The target is a pufferfish (Tetraodontidae) protein with an S100/CaBP-9k-type calcium-binding subdomain. Its sequence is: MEQPSALEGAMMLLMGVFNKYAGTDERKDTLSKAEVKTLVEKEFPHFLQLGDKKEVEAMLMELMSQGDQEVDFCQFMCQVATLTIIGKAIFEQLEACPQ

The site is a largely helical, hydrophobic surface with a short loop and several acidic residues. The binder is an antibody Fv with a heavy chain (HC) and a light chain (LC), starting from: VH: EVQLQQSGAELVRAGSSVKMSCKASGYTFTDYDMNWVKQRPGQGLEWIGYINPENGVTKYNEKFKGKTTLTVDKSSSTAYMQLRSLTSEDSAVYFCARTLKIFKKIIMAYWGQGTTLTVSS VL: DIQMTQTTSSLSASLGDRVTISCRASQDIKLLLNWYQQKPDGTVKLLIYYALIRHSGVPSRFSGSGSGTDYSLTISNLEQEDIATYFCQQSLRLPPTFGGGTKLEIK

Computed backbone of the complex, before any changes:
């Protein structure tokens, strides 16, 4: 297999993003709240430009963290799916409705 | 801390006009749209419209076009709403509200305390 | 306009209870729904936006759920300060429209 499909590639990228940030502490299979914050700051630069940076960051932190609890890959995938569903509805409206 | 301080209660005669105010503090006034909402006793909430304080551009709920004029004074960080040709149907509590600035959707995160308007015959 | 319906106009519950308040839209609103709390003194606060996301400072006992046309606000471990009227509001289309409200009282 010389090249993964678009969907397979997206899955590999999601795994890669999780692993990039989860490996910075003793628990390399989960994200701490601090690691989630770093992930939000680095992996959503264009989302952060779609409004007030602090308010968008607060939204992303509320969605992508579990209070002070660690986030495993299963939870991370649920959170990304939720954000993708919300984003799909929003961005389709921005293209269709100028206000 | 974001705060919206609204002007005091108004008792006015039918047929007249009223102008109420909403003074903003704790944020850059021109960076956020200011929304206005009506609440009649025992009823739900109705969105009136918003104004962009930077450029004065407004958007109104069609139900309130012709009734309502939204303005701002940038130098005092104050938004105003004027209601004209008052009737008893205009008796309500009126709120100003600032949105979150997230993806251009109306999410009214910060509300004034409300201004009660009573229209007498 | 999108019509928002809260069929339960008032609810009574005991301290510590889990309470669910329902909201229905006349069409799919794609999670673009907000919940507001109005205290008896008239003050209004945002609780939940985009159906699921708590606003800053909102206690974790408040949560939102739902999809499509049917949405819910859940308050776990009910406290005295939760006496209020709760409104839903859609933000899919202008004008944003509100449900009629659900008044929550403590027995």
């Amino acid at each position: 297999m010389e090249q993964p499909s678009a969907l397979e590639g997206a899955m590999m990228l999601l795994m890669g993003v999780f692993n990039k940030y989860a490996g910075t502490d003793e628990r390399k299979d989960t994200l701490s709240k601090a690691e989630v914050k770093t992930l939000v700051e680095k992996e959503f630069p264009h989302f952060l430009q779609l409004g007030d940076k602090k308010e968008v960051e607060a939204m992303l932190m509320e969605l992508m963290s579990q209070g002070d609890q660690e986030v495993d890959f299963c939870q991370f995938m649920c959170q990304v799916a939720t954000l993708t569903i919300i984003g799909k509805a929003i961005f389709e409206q921005l293209e269709a409705c100028p206000q | 801390e974001v705060q919206l301080q609204q002007s005091g209660a108004e008792l006015v005669r039918a047929g007249s006009s009223v102008k109420m105010s909403c003074k903003a503090s704790g944020y850059t006034f021109t960076d956020y749209d200011m929304n206005w909402v009506k609440q009649r006793p025992g009823q739900g909430l109705e969105w009136i419209g918003y104004i962009n304080p930077e450029n004065g551009v407004t958007k109104y709920n069609e139900k309130f076009k012709g009734k309502t004029t939204l303005t701002v004074d940038k130098s005092s960080s104050t938004a105003y709403m004027q209601l004209r040709s008052l009737t008893s149907e205009d008796s309500a509590v009126y709120f100003c509200a600032r949105t979150l600035k997230i993806f251009k959707k109306i999410i009214m995160a910060y509300w004034g305390q409300g201004t009660t308007l009573t229209v007498s015959s | 306009d999108i019509q928002m319906t809260q069929t339960t106009s008032s609810l009574s519950a005991s301290l510590g209870d889990r309470v669910t308040i329902s909201c229905r839209a006349s069409q799919d609103i794609k999670l673009l729904l907000n919940w507001y709390q109005q205290k008896p003194d008239g003050t209004v606060k945002l609780l939940i936006y985009y159906a699921l996301i708590r606003h800053s400072g909102v206690p974790s006992r408040f949560s939102g759920s739902g999809s499509g046309t049917d949405y819910s606000l859940t308050i776990s471990n009910l406290e005295q300060e939760d006496i209020a009227t709760y409104f839903c509001q859609q933000s899919l289309r202008l004008p944003p429209t509100f449900g009629g409200g659900t008044k929550l009282e403590i027995k």

Target F47, L50, V56, M59, I85, I86, A89 and I90 provide nonpolar surface, while D52, E55, E62 and Q93 offer polar partners. Numbering is sequential along each chain and follows no antibody scheme. Every structure and outcome here comes from computation, with no assay behind it. Each variant is made from, and compared with, the best design so far, called the reference.

What do HC R98G and HC L100M do together?

The variant underperforms in silico and is set aside. Glycine removes the salt bridge from HC R98 to target E55, and methionine only grazes that glutamate, where leucine rested against it. HC Y110 gains a hydrogen bond to target E55, apparently too little compensation, though neither substitution is tested alone.

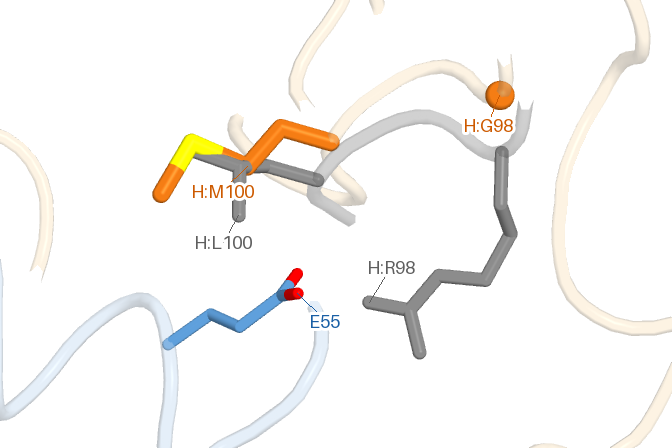
HC R98G and HC L100M beside target E55, with old side chains gray, new ones orange and target residues blue. Each close-up shows one of several predicted models, with close polar atoms joined by dashes; the discussion ignores those that don't recur across predictions.

How does LC L52G fare alongside LC I53Q?

Computed binding goes down, so the reference stands. LC position 52 makes only marginal contact either way. LC I53 lies against target M59 and E62, whereas glutamine leaves M59 for L63, hydrogen bonding to its backbone. LC Y50 also loses target M59 and I90. Reduced hydrophobic packing may explain the pair's result.

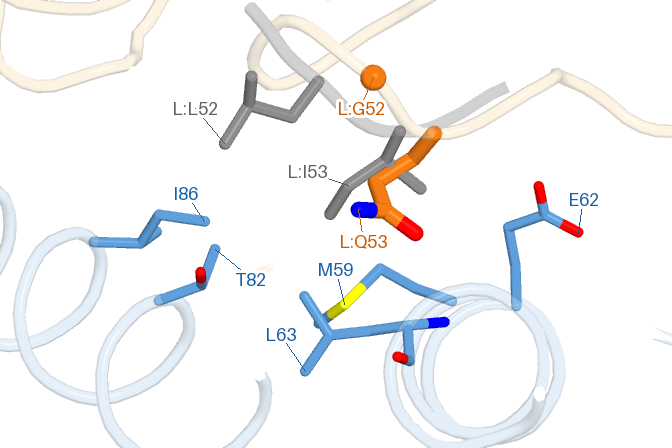
LC L52G and LC I53Q with target M59, E62, L63, T82 and I86.

What is the effect of HC N52D?

It is predicted to be neutral and is not kept. Neither asparagine nor aspartate makes lasting contact with the target, so the added charge probably has little to act on.

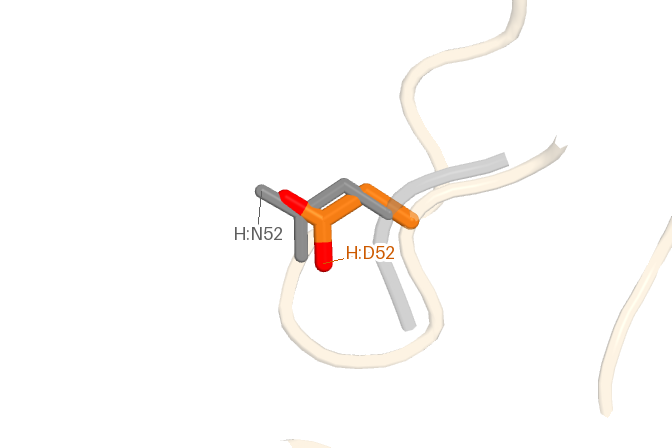
HC N52D, with no target residue near enough to be drawn.

What happens with HC K101I?

The variant is far inferior by the score and is dropped. HC K101, in CDR-H3, lies against target G51 and D52, and its backbone hydrogen bonds to D52 and E55. With isoleucine, the model cannot place the antibody reliably. A beta-branched, nonpolar side chain may disturb this backbone pairing, but there is no dependable structure to confirm it.

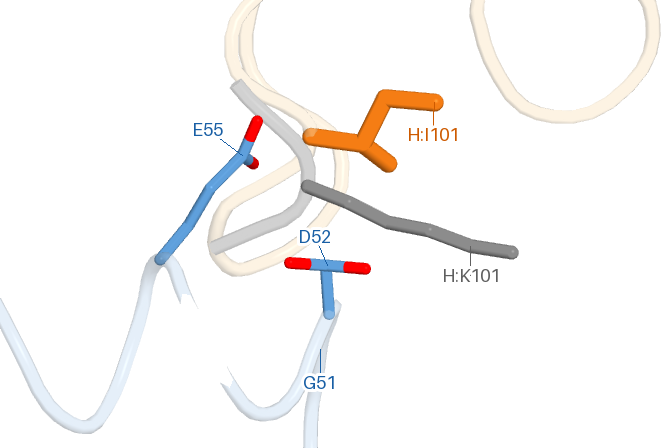
HC K101I with target G51, D52 and E55.

How does LC K30S compare?

It outperforms the start in silico and becomes the reference. Lysine presses against target A89, while serine only brushes I85, I86 and A89. Elsewhere, HC F103 gains target V56, and both HC K105 and the LC L92 backbone gain hydrogen bonds to target Q93. The smaller residue may let the antibody settle closer to this helix.

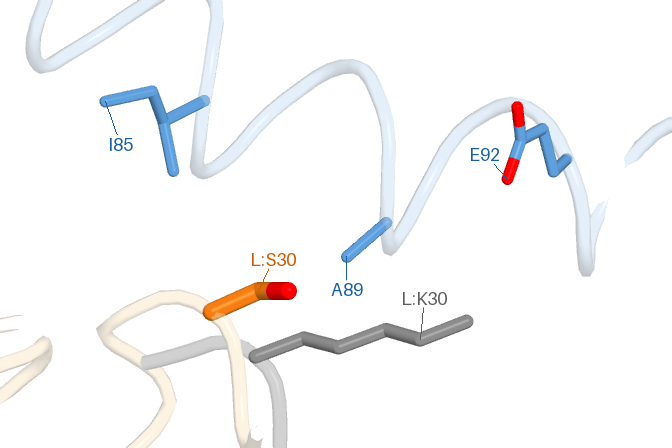
LC K30S with target I85, A89 and E92.

What comes of pairing HC Y32R with LC L31W?

Computed binding falls sharply, and neither is kept. Arginine replaces tyrosine's packing and hydrogen bond at target E55 with salt bridges to D52 and E55. Tryptophan touches target T82, I85 and I86, as leucine does. Meanwhile, HC K101 loses packing against target D52, and HC F103 loses target V56. The new side chains may displace CDR-H3, but the contacts do not fully explain so large a drop.

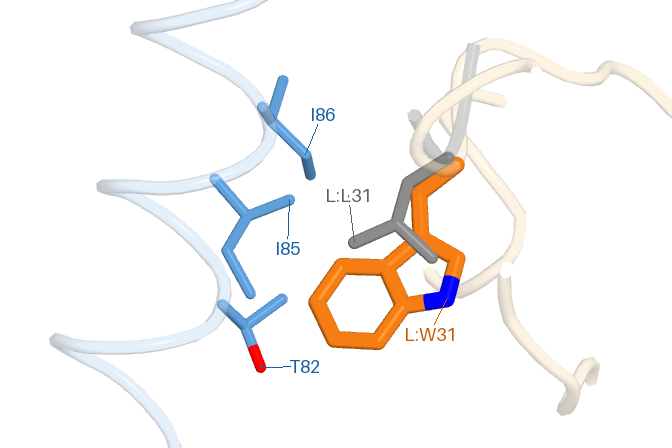
LC L31W with target T82, I85 and I86.

And HC Y32L?

This substitution is predicted to be deleterious, leaving the reference unchanged. Leucine has no hydroxyl to hydrogen bond with target E55, and it loses tyrosine's packing there too. The backbone bond between HC F103 and target L50 also disappears, suggesting that the tyrosine helps position CDR-H3.

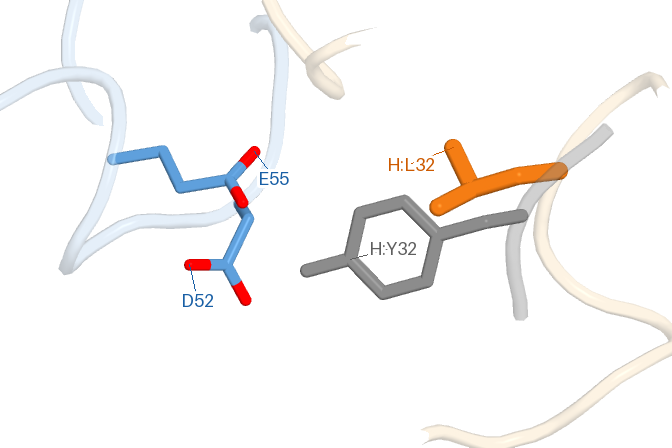
HC Y32L with target D52 and E55.

What does LC I53L change?

Computed binding stays about level, and isoleucine is retained. Leucine keeps target M59 and E62 and adds L63. LC R54 gains a backbone hydrogen bond to target E62, while HC F103 loses target V56. Either aliphatic side chain appears to suit this spot.

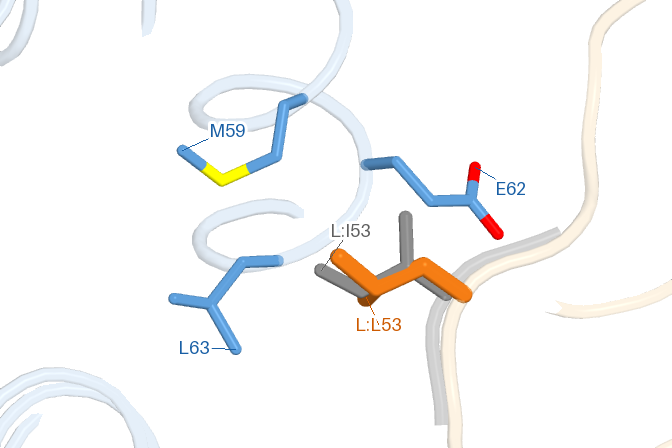
LC I53L with target M59, E62 and L63.

How does HC Y32L behave when joined by HC R98Y?

The variant is less likely to bind, by the model, and is discarded. Neither new residue holds a steady contact, so target E55 loses the tyrosine's hydrogen bond and packing as well as the arginine's salt bridge. Since HC Y32L underperforms alone, the share owed to HC R98Y is uncertain.

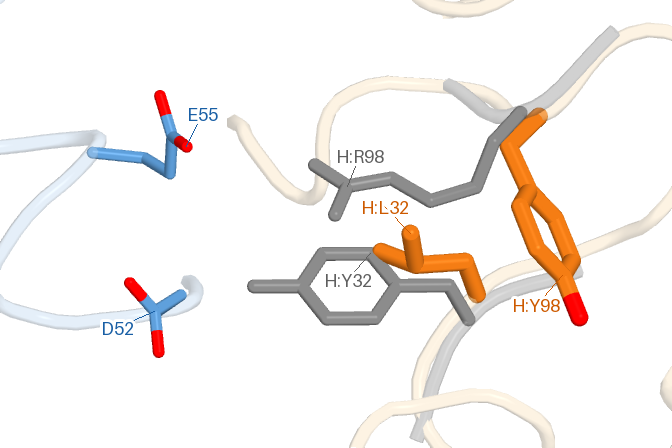
HC Y32L and HC R98Y with target D52 and E55.

What follows from HC K105S?

It is superior by the score and joins LC K30S in the reference. Lysine lies against target I90 and hydrogen bonds to Q93, whereas serine scarcely reaches either. However, LC L32 now meets target A89, and the LC S91 backbone bonds to target Q93. Shortening the side chain plausibly makes room for the LC to approach.

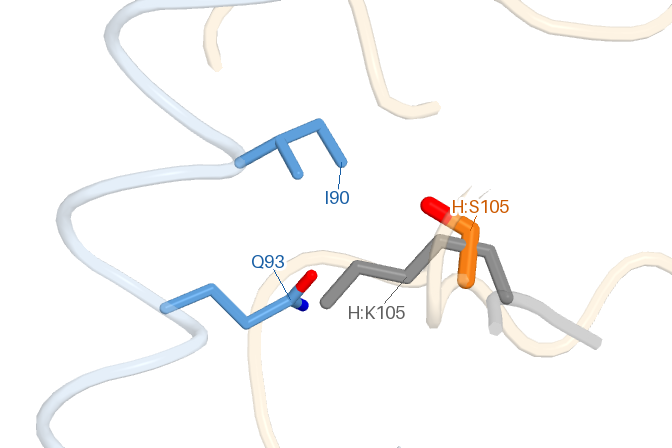
HC K105S with target I90 and Q93.

Where does HC R98K leave the design?

It scores about the same, so arginine stays. Lysine preserves the salt bridge to target E55, suggesting that positive charge matters more here than which residue supplies it.

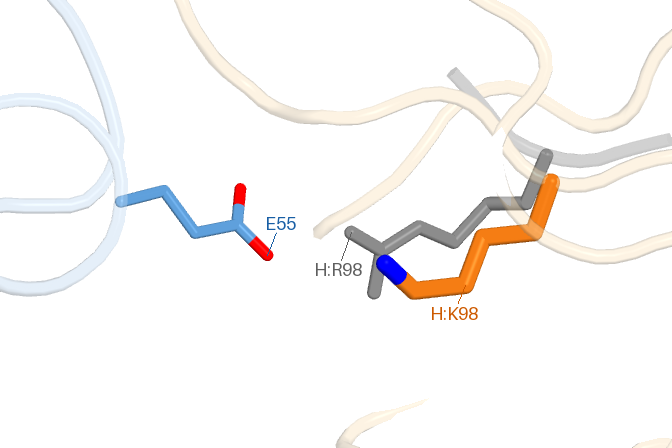
HC R98K with target E55.

What about LC L92V?

The model sees little difference, and leucine remains. Both residues hydrogen bond to target Q93 through the backbone, which probably explains why this modest side-chain change is tolerated.

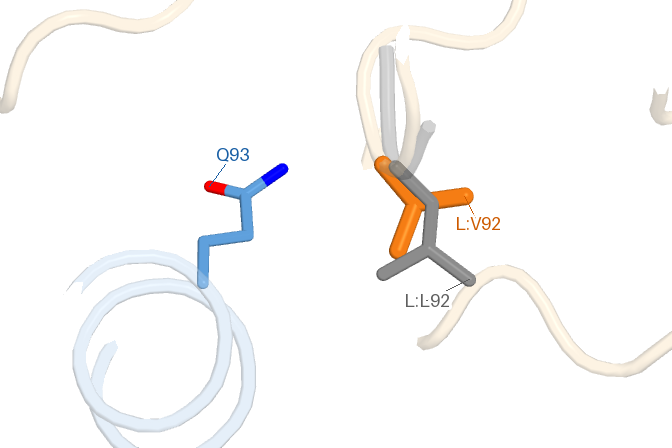
LC L92V with target Q93.

How does the design respond to HC L100D?

It is inferior by the score, and the substitution is rejected. Where leucine rests against target E55, aspartate brings one negative charge close to another. Repulsion likely outweighs the contacts gained, including those between HC Y32 and target E55.

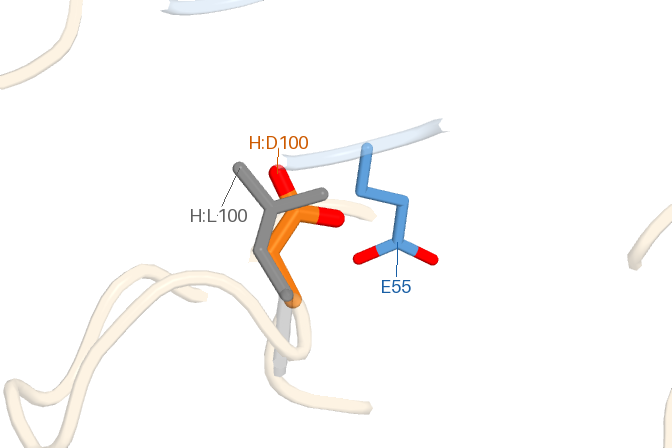
HC L100D with target E55.

What does HC K104G do?

Computed binding goes up, and glycine enters the reference. Lysine's contact with target L94 is lost and nothing replaces it, so the contacts do not explain the gain. Greater backbone freedom or removal of an unpaired charge might contribute.

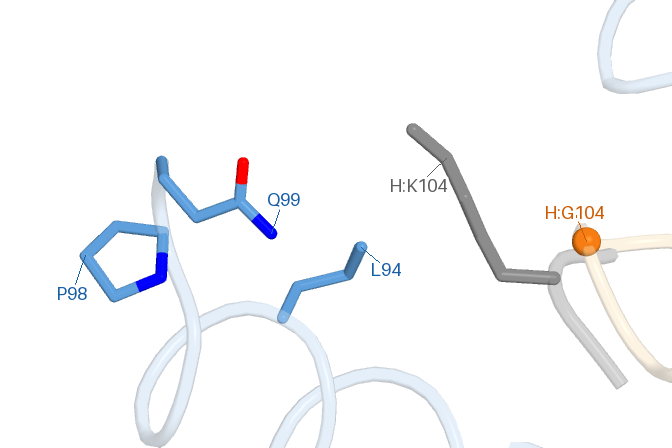
HC K104G with target L94, P98 and Q99.

How does HC L100Y fare?

It is predicted to be neutral and is not carried forward. Tyrosine sits against target E55 as leucine does, and HC Y32 gains a hydrogen bond to that glutamate. The position seems to accept extra bulk more readily than negative charge.

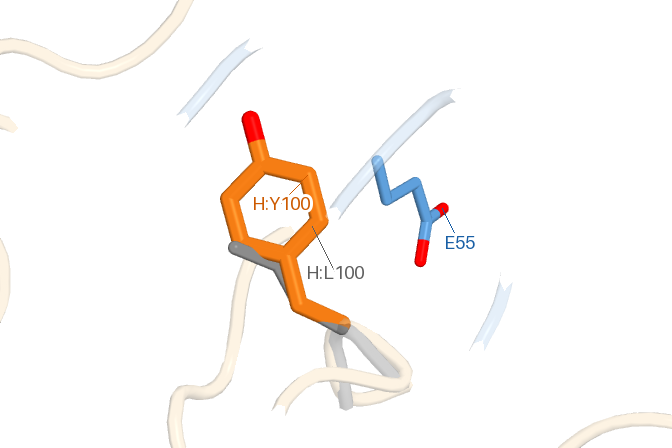
HC L100Y with target E55.

What results from HC K101R together with LC S91I?

The pair is predicted to be beneficial, and both enter the reference. Arginine preserves lysine's packing against target G51 and D52 and its backbone bonds to D52 and E55. LC I91 keeps the backbone bond to target Q93, and HC Y32 gains a hydrogen bond to target E55. A long, basic side chain plausibly suits the acidic loop, but these similar contacts do not show which substitution helps.

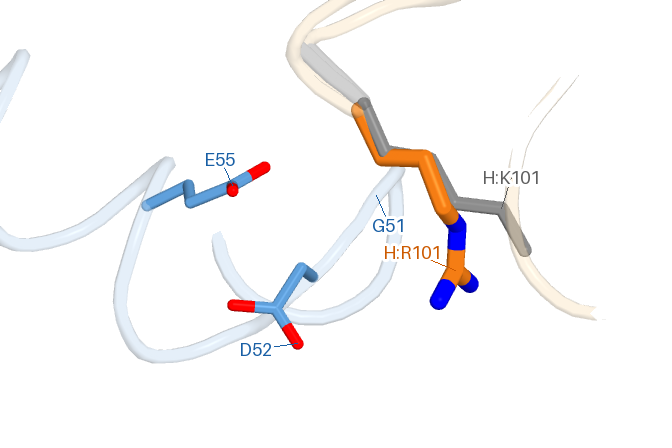
HC K101R with target G51, D52 and E55.

What is the effect of HC F103K?

The variant is far less likely to bind, by the model, so phenylalanine stays. Its ring nestles among target F47, L50, V56, M59 and I90. Lysine keeps the backbone bond to target L50 but otherwise meets only L94, and neighboring HC I102 loses target E55, V56 and M59. The cost of burying a charge probably keeps lysine out of this hydrophobic pocket.

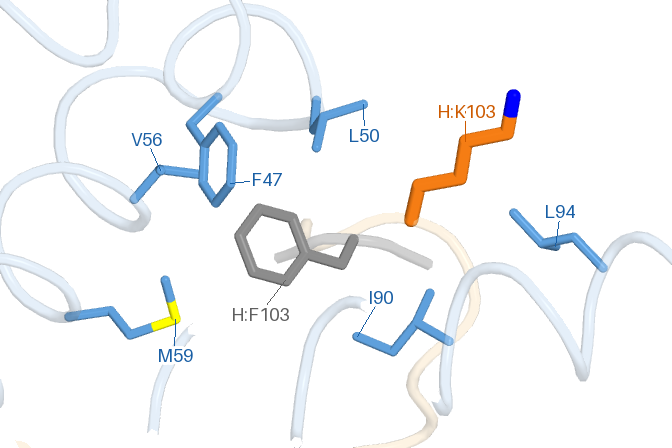
HC F103K with target F47, L50, V56, M59, I90 and L94.

Which design comes out best overall?

It carries HC K101R, K104G and K105S with LC K30S and S91I. It is far superior to the start by the score, and its interface is confidently predicted. Its sequence is: VH: EVQLQQSGAELVRAGSSVKMSCKASGYTFTDYDMNWVKQRPGQGLEWIGYINPENGVTKYNEKFKGKTTLTVDKSSSTAYMQLRSLTSEDSAVYFCARTLRIFGSIIMAYWGQGTTLTVSS VL: DIQMTQTTSSLSASLGDRVTISCRASQDISLLLNWYQQKPDGTVKLLIYYALIRHSGVPSRFSGSGSGTDYSLTISNLEQEDIATYFCQQILRLPPTFGGGTKLEIK

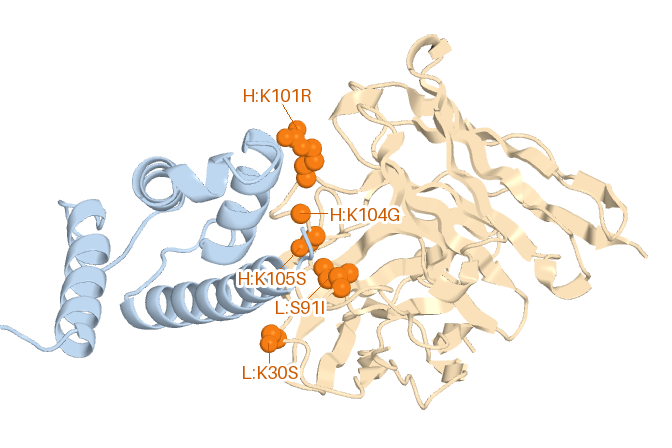
The whole final complex, with the target pale blue, the binder pale orange and side chains that differ from the start as orange spheres.

What does this target want from a binder?

The predictions favor a hydrophobic CDR-H3 anchor, with HC F103 in the pocket and HC I102 beside it. Around target D52 and E55, they favor tyrosine at HC 32, a positive charge at HC 98, a long basic residue at HC 101, and leucine or tyrosine at HC 100. An aliphatic residue at LC 53 suits target M59, while LC L31, L32 and Y50 cover the helix around target I86. LC R54 pairs with target E62, and LC 91 and 92 hold target Q93 through their backbones.

At LC 30, HC 104 and HC 105, the predictions prefer small residues to lysine. They argue against lysine in the hydrophobic pocket, an acid beside target E55, isoleucine at HC 101, removal of that glutamate's polar partners, and the combination of HC Y32R with LC L31W.